The starting design is an antibody Fv modelled against the CP4-57 regulatory protein AlpA from Pseudomonadota. It sits mainly on an acidic helix near the target's C-terminus.

Target: MTTQTAPKREVPPIHPSATHASDLQLAARYGVGRATIWRWAQNGRIPQPVKLSPGCTRWRLADLEEWEAAQ

Starting design: VH: EVQLVESGGGLVKPGGSLRLSCAASGFTFSKAFMHWVRQAPGKGLEWVSSINKDGIRKYYADSVKGRFTISRDNSGNSLFLQMNSLRVEDTAVYYCARLGRYFPGQTKPDDLNNWGQGTLVTVSS VL: QSVLTQTPSASGTPGQRVTISCSGSRSLIGGSAIYWFQQFPGAAPQLLIYRDDQRASGVPARFSGSKSDTSASLAISGLRSEDEAHYYCAAFDYSPYRWVFGGGTKVTVL

The predicted pose of the binder on its target:
């Protein structure tokens, strides 16, 4: 079993008017992997995401920005 | 020591305009969400508006949407509220504030809650 | 809708316990953190309680907070004359983004 990671897919930047961000966008924002974003949410280290629809879970940018300001 | 000092309040007729300012010191203003909260004489607190650290995201109470505009100047450590089409019910003391929110997994900080002493806006014929 | 309702007044004599209630929807109270602010006459509000039951720096232990799904409470044990003030509960509402304040409770020390 190889441990070599696949090339990173292009992640669209968070649009200035966006209200939500994906796990991929947050991984890029914080310089970590997607699994780390989900582990942080699971452990309560970042704000909890919201499920917008089945298979569509996103983070509110207002929550993340206020959380970042408290760090 | 954190200080928030509001100015620009005064007497204005209905339909008029007024611009409030808030000078901030003692914290990294450019990293903070900032808020306006008002209090009509003898009444309770009412949230008016909020702005994120870079001024891109602005939020308003329904009662002021379309009439008030929040803004900030991070290089000058200043928060502003442009109030247009003023009504008698906008009469209040207006506070500049930091309102720290609790997020799960954080143990602190209560240090992110600071209020100025307010500036009085009176809207009267 | 997104409203926090407080009884308008409460009173007690020094040494008594006074409880202030704050009611609202399950989503607003049960689903978010509750804050309490103290406001002395002529002064700006000050944070008293955050995250439902955590005292802000310098707040005496006689102040305590609690909540259920639709109600939050602030209790003042060992009431003192310096506790005479208005007390406001508050919560943050995500939909839409806004802060919600209760109408306030005036505590009078007899």
């Amino acid at each position: 079993m190889t441990t070599q990671t696949a090339p990173k897919r292009e992640v669209p930047p968070i649009h200035p008017s966006a209200t939500h961000a994906s796990d991929l966008q947050l991984a890029a924002r914080y310089g970590v992997g997607r699994a780390t974003i989900w582990r942080w949410a699971q452990n309560g280290r970042i704000p909890q995401p919201v499920k917008l629809s089945p298979g569509c879970t996103r983070w509110r940018l207002a929550d993340l920005e206020e959380w970042e300001a408290a760090q | 020591e954190v200080q928030l000092v509001e100015s620009g309040g005064g007497l204005v007729k209905p339909g008029g305009s007024l611009r409030l300012s808030c000078a901030a010191s003692g914290f990294t203003f450019s990293k903070a969400f900032m808020h306006w909260v008002r209090q009509a004489p003898g009444k309770g607190l009412e949230w008016v508006s909020s702005i994120n650290k870079d001024g891109i995201r602005k939020y308003y109470a329904d009662s002021v949407k379309g009439r008030f505009t929040i803004s900030r100047d991070n290089s000058g450590n200043s928060l502003f509220l442009q109030m247009n089409s003023l009504r008698v019910e906008d009469t209040a003391v207006y506070y500049c504030a930091r309102l720290g929110r609790y997020f799960p997994g954080q143990t602190k900080p209560d240090d992110l809650n600071n209020w100025g002493q307010g500036t009085l806006v009176t809207v009267s014929s | 809708q997104s409203v926090l309702t407080q009884t308008p007044s409460a009173s007690g004599t020094p040494g008594q316990r006074v409880t202030i209630s704050c009611s609202g929807s399950r989503s607003l109270i049960g689903g978010s953190a509750i804050y309490w602010f103290q406001q002395f006459p002529g002064a700006a509000p000050q944070l008293l309680i955050y995250r439902d039951d955590q005292r802000a720096s310098g707040v005496p232990a006689r102040f305590s907070g609690s909540k259920s799904d639709t109600s939050a409470s602030l209790a003042i044990s060992g009431l003192r004359s310096e506790d005479e003030a208005h007390y406001y509960c508050a919560a943050f509402d995500y939909s839409p983004y806004r802060w919600v304040f209760g109408g306030g409770t005036k505590v009078t020390v007899l």

Each chain is numbered sequentially. Antibody residues are marked heavy or light, and unmarked residues are the target's. Heavy Lys53, Arg57 and Arg101 meet the helix's carboxylates, while heavy Phe33 and Phe103 rest against it. All structures and binding changes here are computed, not measured.

Is binding predicted to be impaired by heavy F33T and F103A? Heavy Phe33 lies against Glu65 and Glu66, and heavy Phe103 spans Pro47, Asp63, Glu66 and Trp67.

Yes, impaired. The variant cannot be placed reliably, probably because small side chains leave gaps where the rings sat. The starting design remains the working design.

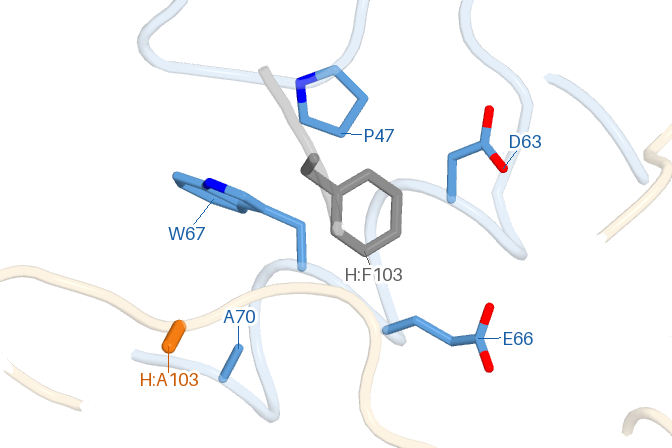
Heavy F103A overlaid on the earlier pose near Pro47, Asp63, Glu66 and Trp67, with the old side chain gray, the new orange and target residues blue. Throughout, dashed lines are the polar contacts of just the one model drawn; only those that persist from model to model count as bonds in the text.

If we introduce heavy H35Y and F103V, should we expect improvement? Heavy His35 grazes Glu66, which heavy Phe103 also covers.

No, expect a decline, so neither stays. The binding position is again uncertain. Valine may cover too little surface, though the other mutation could contribute.

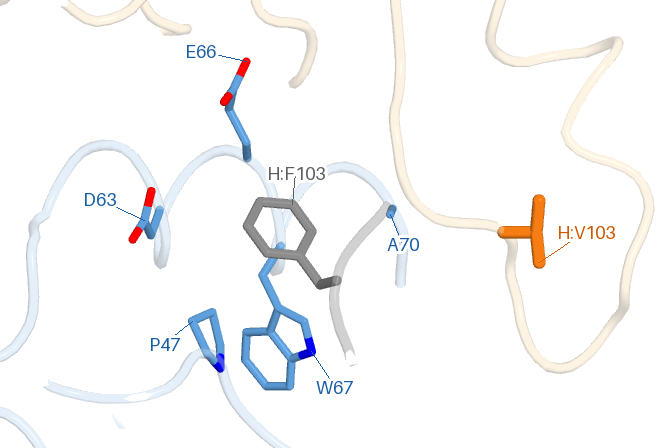
Heavy F103V overlaid on the earlier pose near Pro47, Asp63, Glu66 and Trp67.

What verdict describes the predicted effect of heavy K53R with G100Q? Heavy Lys53 pairs with Glu68, close to the like-charged Arg29, while heavy Gly100 has no lasting contact.

Improvement, and this becomes the working design. Heavy Arg53 bridges both Glu65 and Glu68, and heavy Gln100 hydrogen-bonds to the Glu66 backbone. Arginine's broad charged tip plausibly suits neighboring carboxylates, but either mutation could explain the gain.

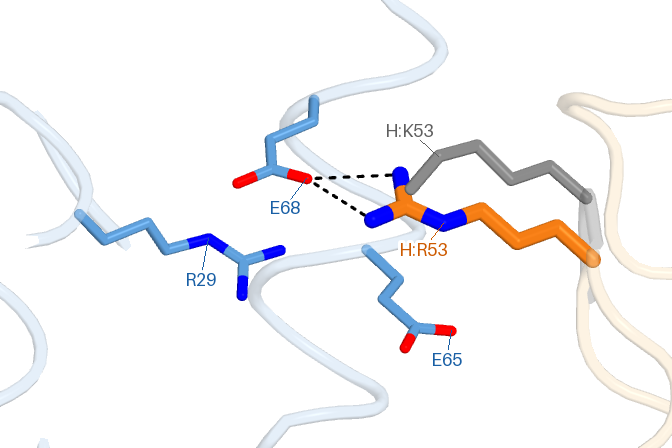
Heavy K53R with Arg29, Glu65 and Glu68.

After heavy F33M, R53N and F103I, is the antibody expected to bind more or less avidly? Heavy Phe33 now covers Ala62, Glu65 and Glu66, heavy Arg53 holds two glutamates, and heavy Phe103 retains its patch.

Much less avidly, it seems, and all are dropped. No dependable pose emerges. Losing two flat rings and a complementary charge together is the likely cause.

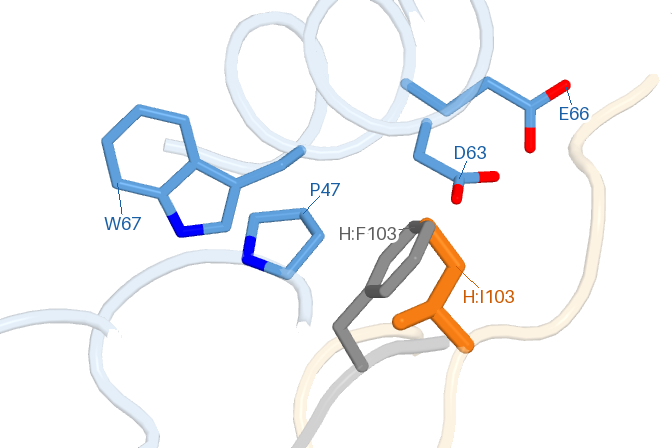
Heavy F103I with Pro47, Asp63, Glu66 and Trp67.

Do heavy D110V and L112K with light Y94T impair predicted binding? Heavy Asp110 has no regular partner, heavy Leu112 leans on Ala70, and light Tyr94 lies against Arg60.

Not at all; it is enhanced, and all carry forward. Heavy Val110 stays clear of the target, heavy Lys112 skims Ala69 and Ala70, and light Thr94 still meets Arg60. Heavy Gln100 and Gln106 lose hydrogen bonds, so contacts do not explain the gain. A more positive antibody may suit the acidic helix.

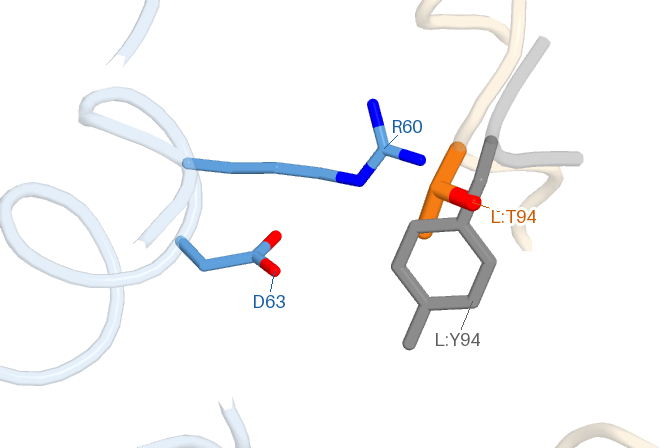
Light Y94T with Arg60 and Asp63.

Should we expect heavy H35S and I56T to improve the antibody? Heavy His35 just reaches Glu66, and heavy Ile56 rests on Pro16.

No, a decline is predicted, and the working design stands. Neither new residue holds a contact, and light Tyr97 shifts its hydrogen bond from Glu66 to Asp63. Smaller, polar threonine probably makes a poorer partner for the proline ring.

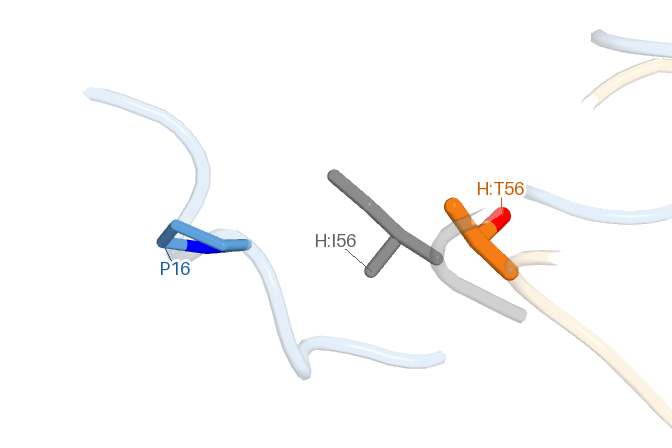
Heavy I56T with Pro16.

What is the modelled consequence of heavy Y59M with K112R? Heavy Tyr59 brushes Ala62, and heavy Lys112 brushes Ala69 and Ala70.

Decline, and a large one, so both are discarded. Neither replacement engages the target, while heavy Phe103 loses Asp63 and light Thr94 loses Arg60. Edge residues may help seat the core, though these slight contacts hardly account for such a drop.

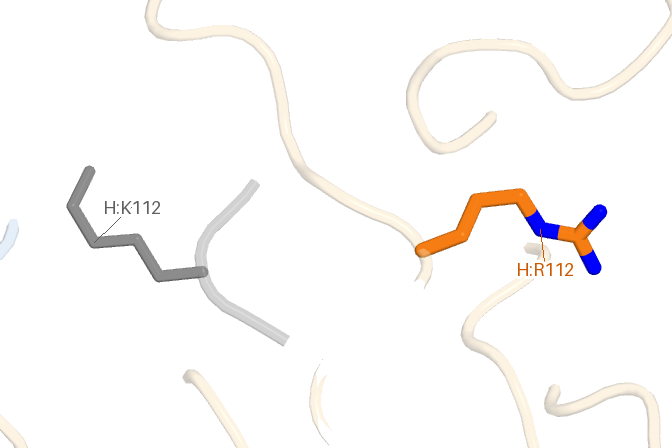
Heavy K112R, with the old binder overlaid on the new pose and no target residue near enough to draw.

Is binding predicted to be more or less avid after heavy R57I and light S95D? Heavy Arg57 pairs with Glu65, touches Leu61 and hydrogen-bonds to the backbone of Pro16 and Ala18. Light Ser95 grazes Arg60.

Apparently neither, so the working design is retained. Heavy Ile57 nestles against Thr19 and Leu61, heavy Arg53 picks up a salt bridge to Glu65, and light Asp95 still only grazes Arg60. The new contacts may offset the lost ones.

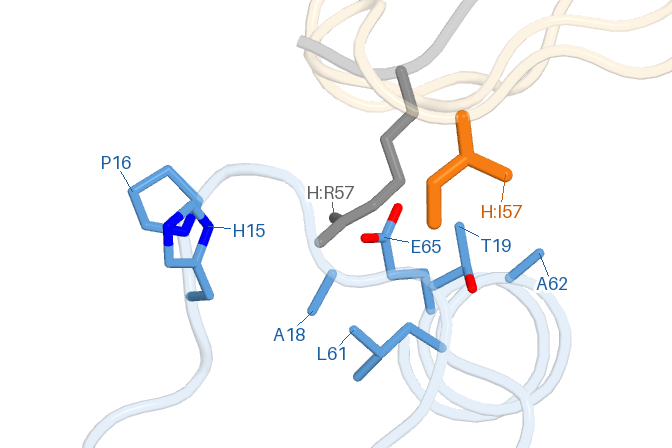
Heavy R57I with Pro16, Ala18, Thr19, Leu61 and Glu65.

Is binding expected to suffer from heavy R53N, F103M and K108Y? Heavy Arg53 pairs with Glu68, heavy Phe103 covers its usual patch, and heavy Lys108 just reaches Gln71.

Yes, severely, and none is kept. Heavy Asn53 loses hold of the target, heavy Met103 keeps Asp63 and Trp67 but misses Pro47 and Glu66, and heavy Tyr108 finds Ala70. That edge contact seems poor compensation for a salt bridge and a broad ring.

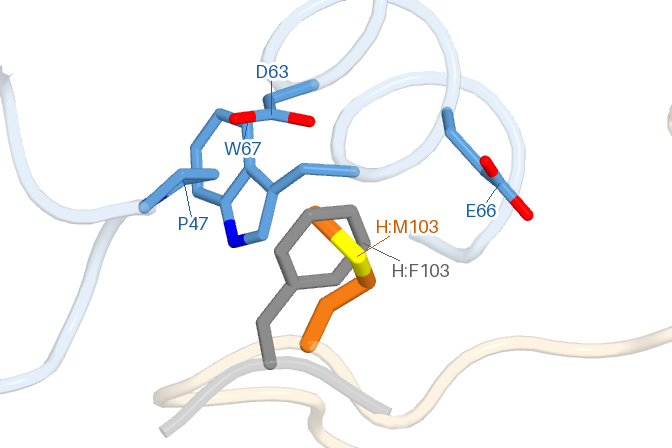
Heavy F103M with Pro47, Asp63, Glu66 and Trp67.

If we introduce heavy F33Y, R101K and K108R, should improvement follow? Heavy Phe33 sits on Glu65 and Glu66, heavy Arg101 bridges Asp63 and Glu66, and heavy Lys108 skims Gln71.

No, expect a steep decline, leaving the working design unchanged. The complex has no trustworthy pose despite these conservative swaps. Perhaps lysine cannot span both carboxylates, or the added hydroxyl crowds the helix.

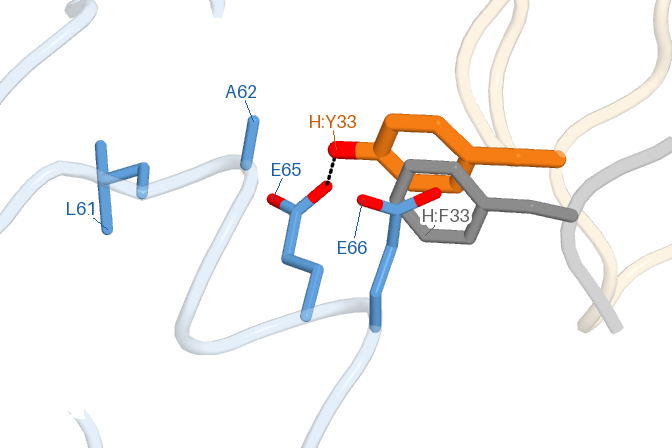
Heavy F33Y with Leu61, Ala62, Glu65 and Glu66.

Which word sums up the predicted effect of heavy K58I and L99I? Heavy Lys58 has no persistent contact, and heavy Leu99 only brushes Glu66.

Improvement, so both join the working design. Contacts at these positions are unchanged, although heavy Lys112 settles onto Ala70. Branched isoleucines might steady the loops, but the contacts offer little explanation.

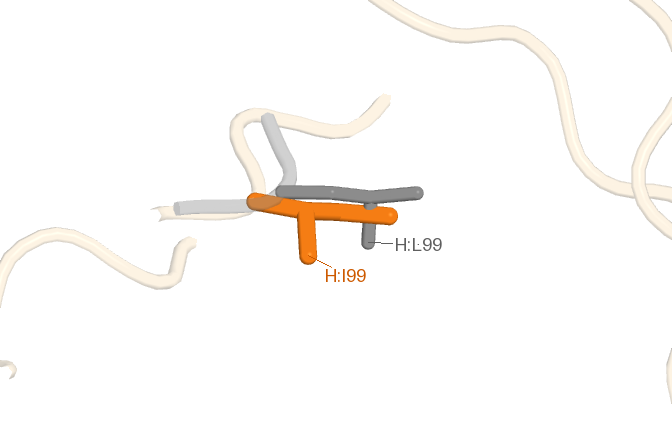
Heavy L99I, with no target residue close enough to show.

With heavy R57K, G105A and K108E, should the antibody bind more or less avidly? Heavy Arg57 engages Ala18, Leu61 and Glu65, heavy Gly105 skims Asn43 and Gly44, and heavy Lys108 lies by Gln71.

Far less avidly in the prediction, so all are set aside. The pose is unresolved. Since a variant without heavy Arg57 held level earlier, a distorted loop or new negative charge near the acidic helix may matter more.

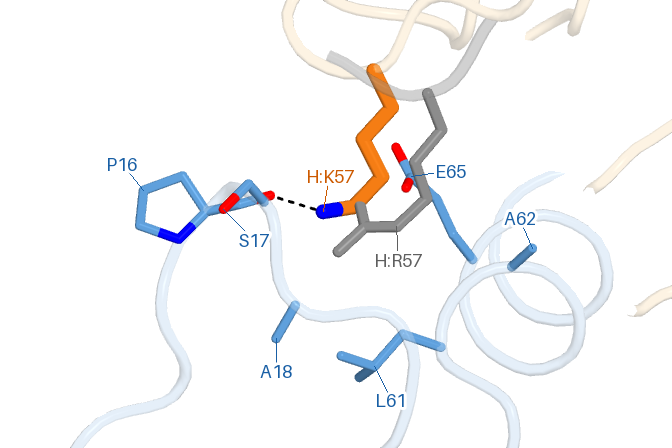
Heavy R57K with Ala18, Leu61 and Glu65.

Is modelled binding impaired by heavy R53Y and F103Y? Heavy Arg53 touches Glu65 and pairs with Glu68, while heavy Phe103 lies across Pro47, Asp63, Glu66 and Trp67.

Yes, greatly, and neither is adopted. No convincing placement is found. Even an aromatic replacement may fit the heavy Phe103 site poorly, though the lost positive charge could equally be responsible.

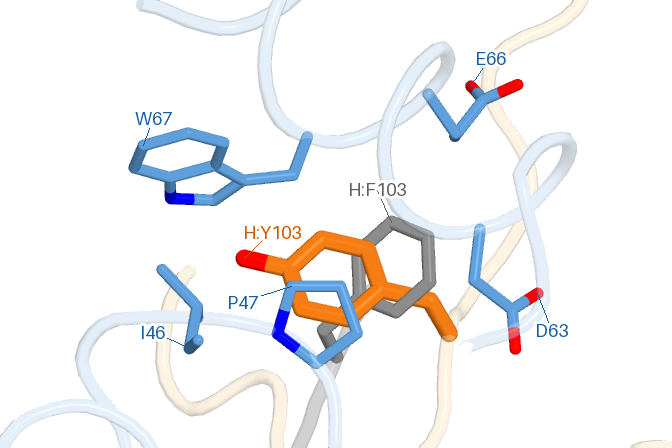
Heavy F103Y with Ile46, Pro47, Asp63, Glu66 and Trp67.

Would we expect improvement from heavy A32Y and Y59F with light T94D? Heavy Ala32 grazes Ala69, heavy Tyr59 grazes Ala62, and light Thr94 rests on Arg60.

Yes, improvement is expected, giving a new working design. Heavy Tyr32 and Phe59 press against their respective alanines, and light Asp94 adds a salt bridge and, through its backbone, a hydrogen bond to Arg60. Covering small nonpolar residues and pairing this charge may both help.

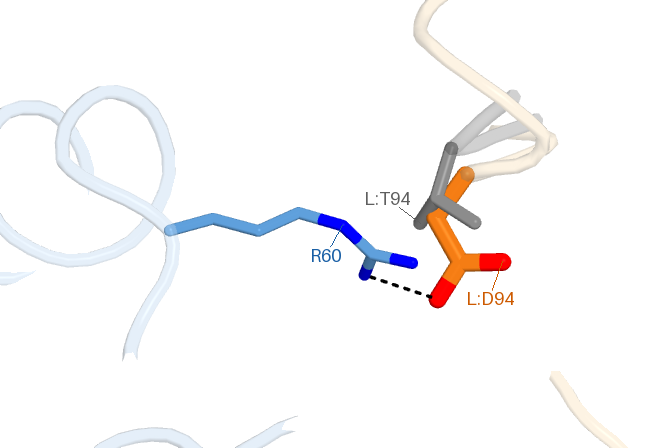
Light T94D with Arg60.

What verdict fits the predicted effect of heavy R57H and Q106I with light D94Q? Heavy Arg57 engages Ala18, Leu61 and Glu65, heavy Gln106 lies on Trp67, and light Asp94 pairs with Arg60.

Decline, so the working design stays. Heavy His57 touches Thr19 and Ala62, heavy Ile106 meets Ala70, and light Gln94 hydrogen-bonds to Gln48, Arg60 and Asp63. These contacts probably cannot replace the lost salt bridges, including that of heavy Arg53 with Glu68.

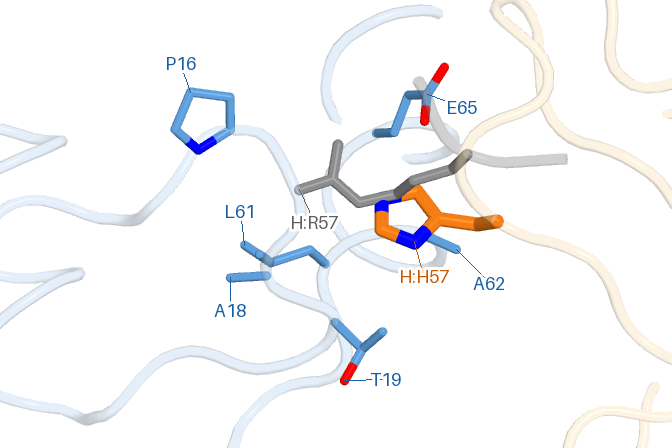
Heavy R57H with Ala18, Thr19, Leu61, Ala62 and Glu65.

The best design overall carries heavy A32Y, K53R, K58I, Y59F, L99I, G100Q, D110V and L112K, plus light Y94D. It is predicted to bind far better than the start, with moderate confidence in its interface.

Final design: VH: EVQLVESGGGLVKPGGSLRLSCAASGFTFSKYFMHWVRQAPGKGLEWVSSINRDGIRIFYADSVKGRFTISRDNSGNSLFLQMNSLRVEDTAVYYCARIQRYFPGQTKPVDKNNWGQGTLVTVSS VL: QSVLTQTPSASGTPGQRVTISCSGSRSLIGGSAIYWFQQFPGAAPQLLIYRDDQRASGVPARFSGSKSDTSASLAISGLRSEDEAHYYCAAFDDSPYRWVFGGGTKVTVL

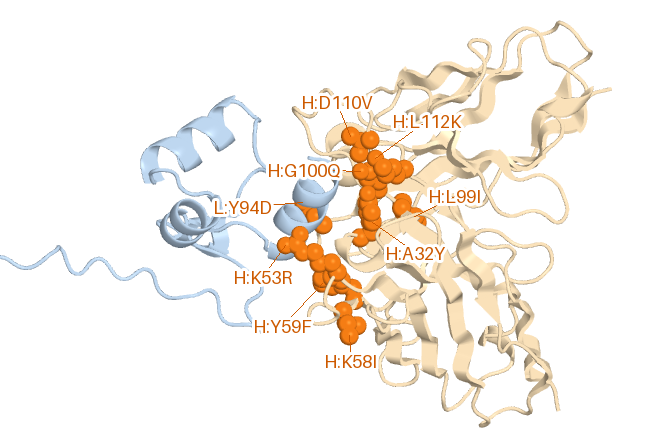
The final complex, with the target pale blue, the binder pale orange and side chains that differ from the start as orange spheres.

The predictions favor positive charge facing the acidic helix: heavy Arg101 at Asp63 and Glu66, heavy Arg53 at Glu68, and heavy Arg57 at Glu65, although isoleucine may serve in that last position. Arg60 invites the opposite charge, supplied by light Asp94. They also favor phenylalanine at heavy 33 over the helix and at heavy 103 against Pro47 and Trp67, rings at heavy 32 and 59 over Ala69 and Ala62, and nonpolar heavy Ile56 on Pro16. Heavy Asn52 and light Tyr97 supply hydrogen bonds to Glu65 and Glu66.

The predictions argue against replacing heavy Phe33 or Phe103, even with tyrosine, neutralizing heavy Arg53, or altering heavy His35 or Lys108. Because mutations always came in groups, these preferences are inferences from combinations.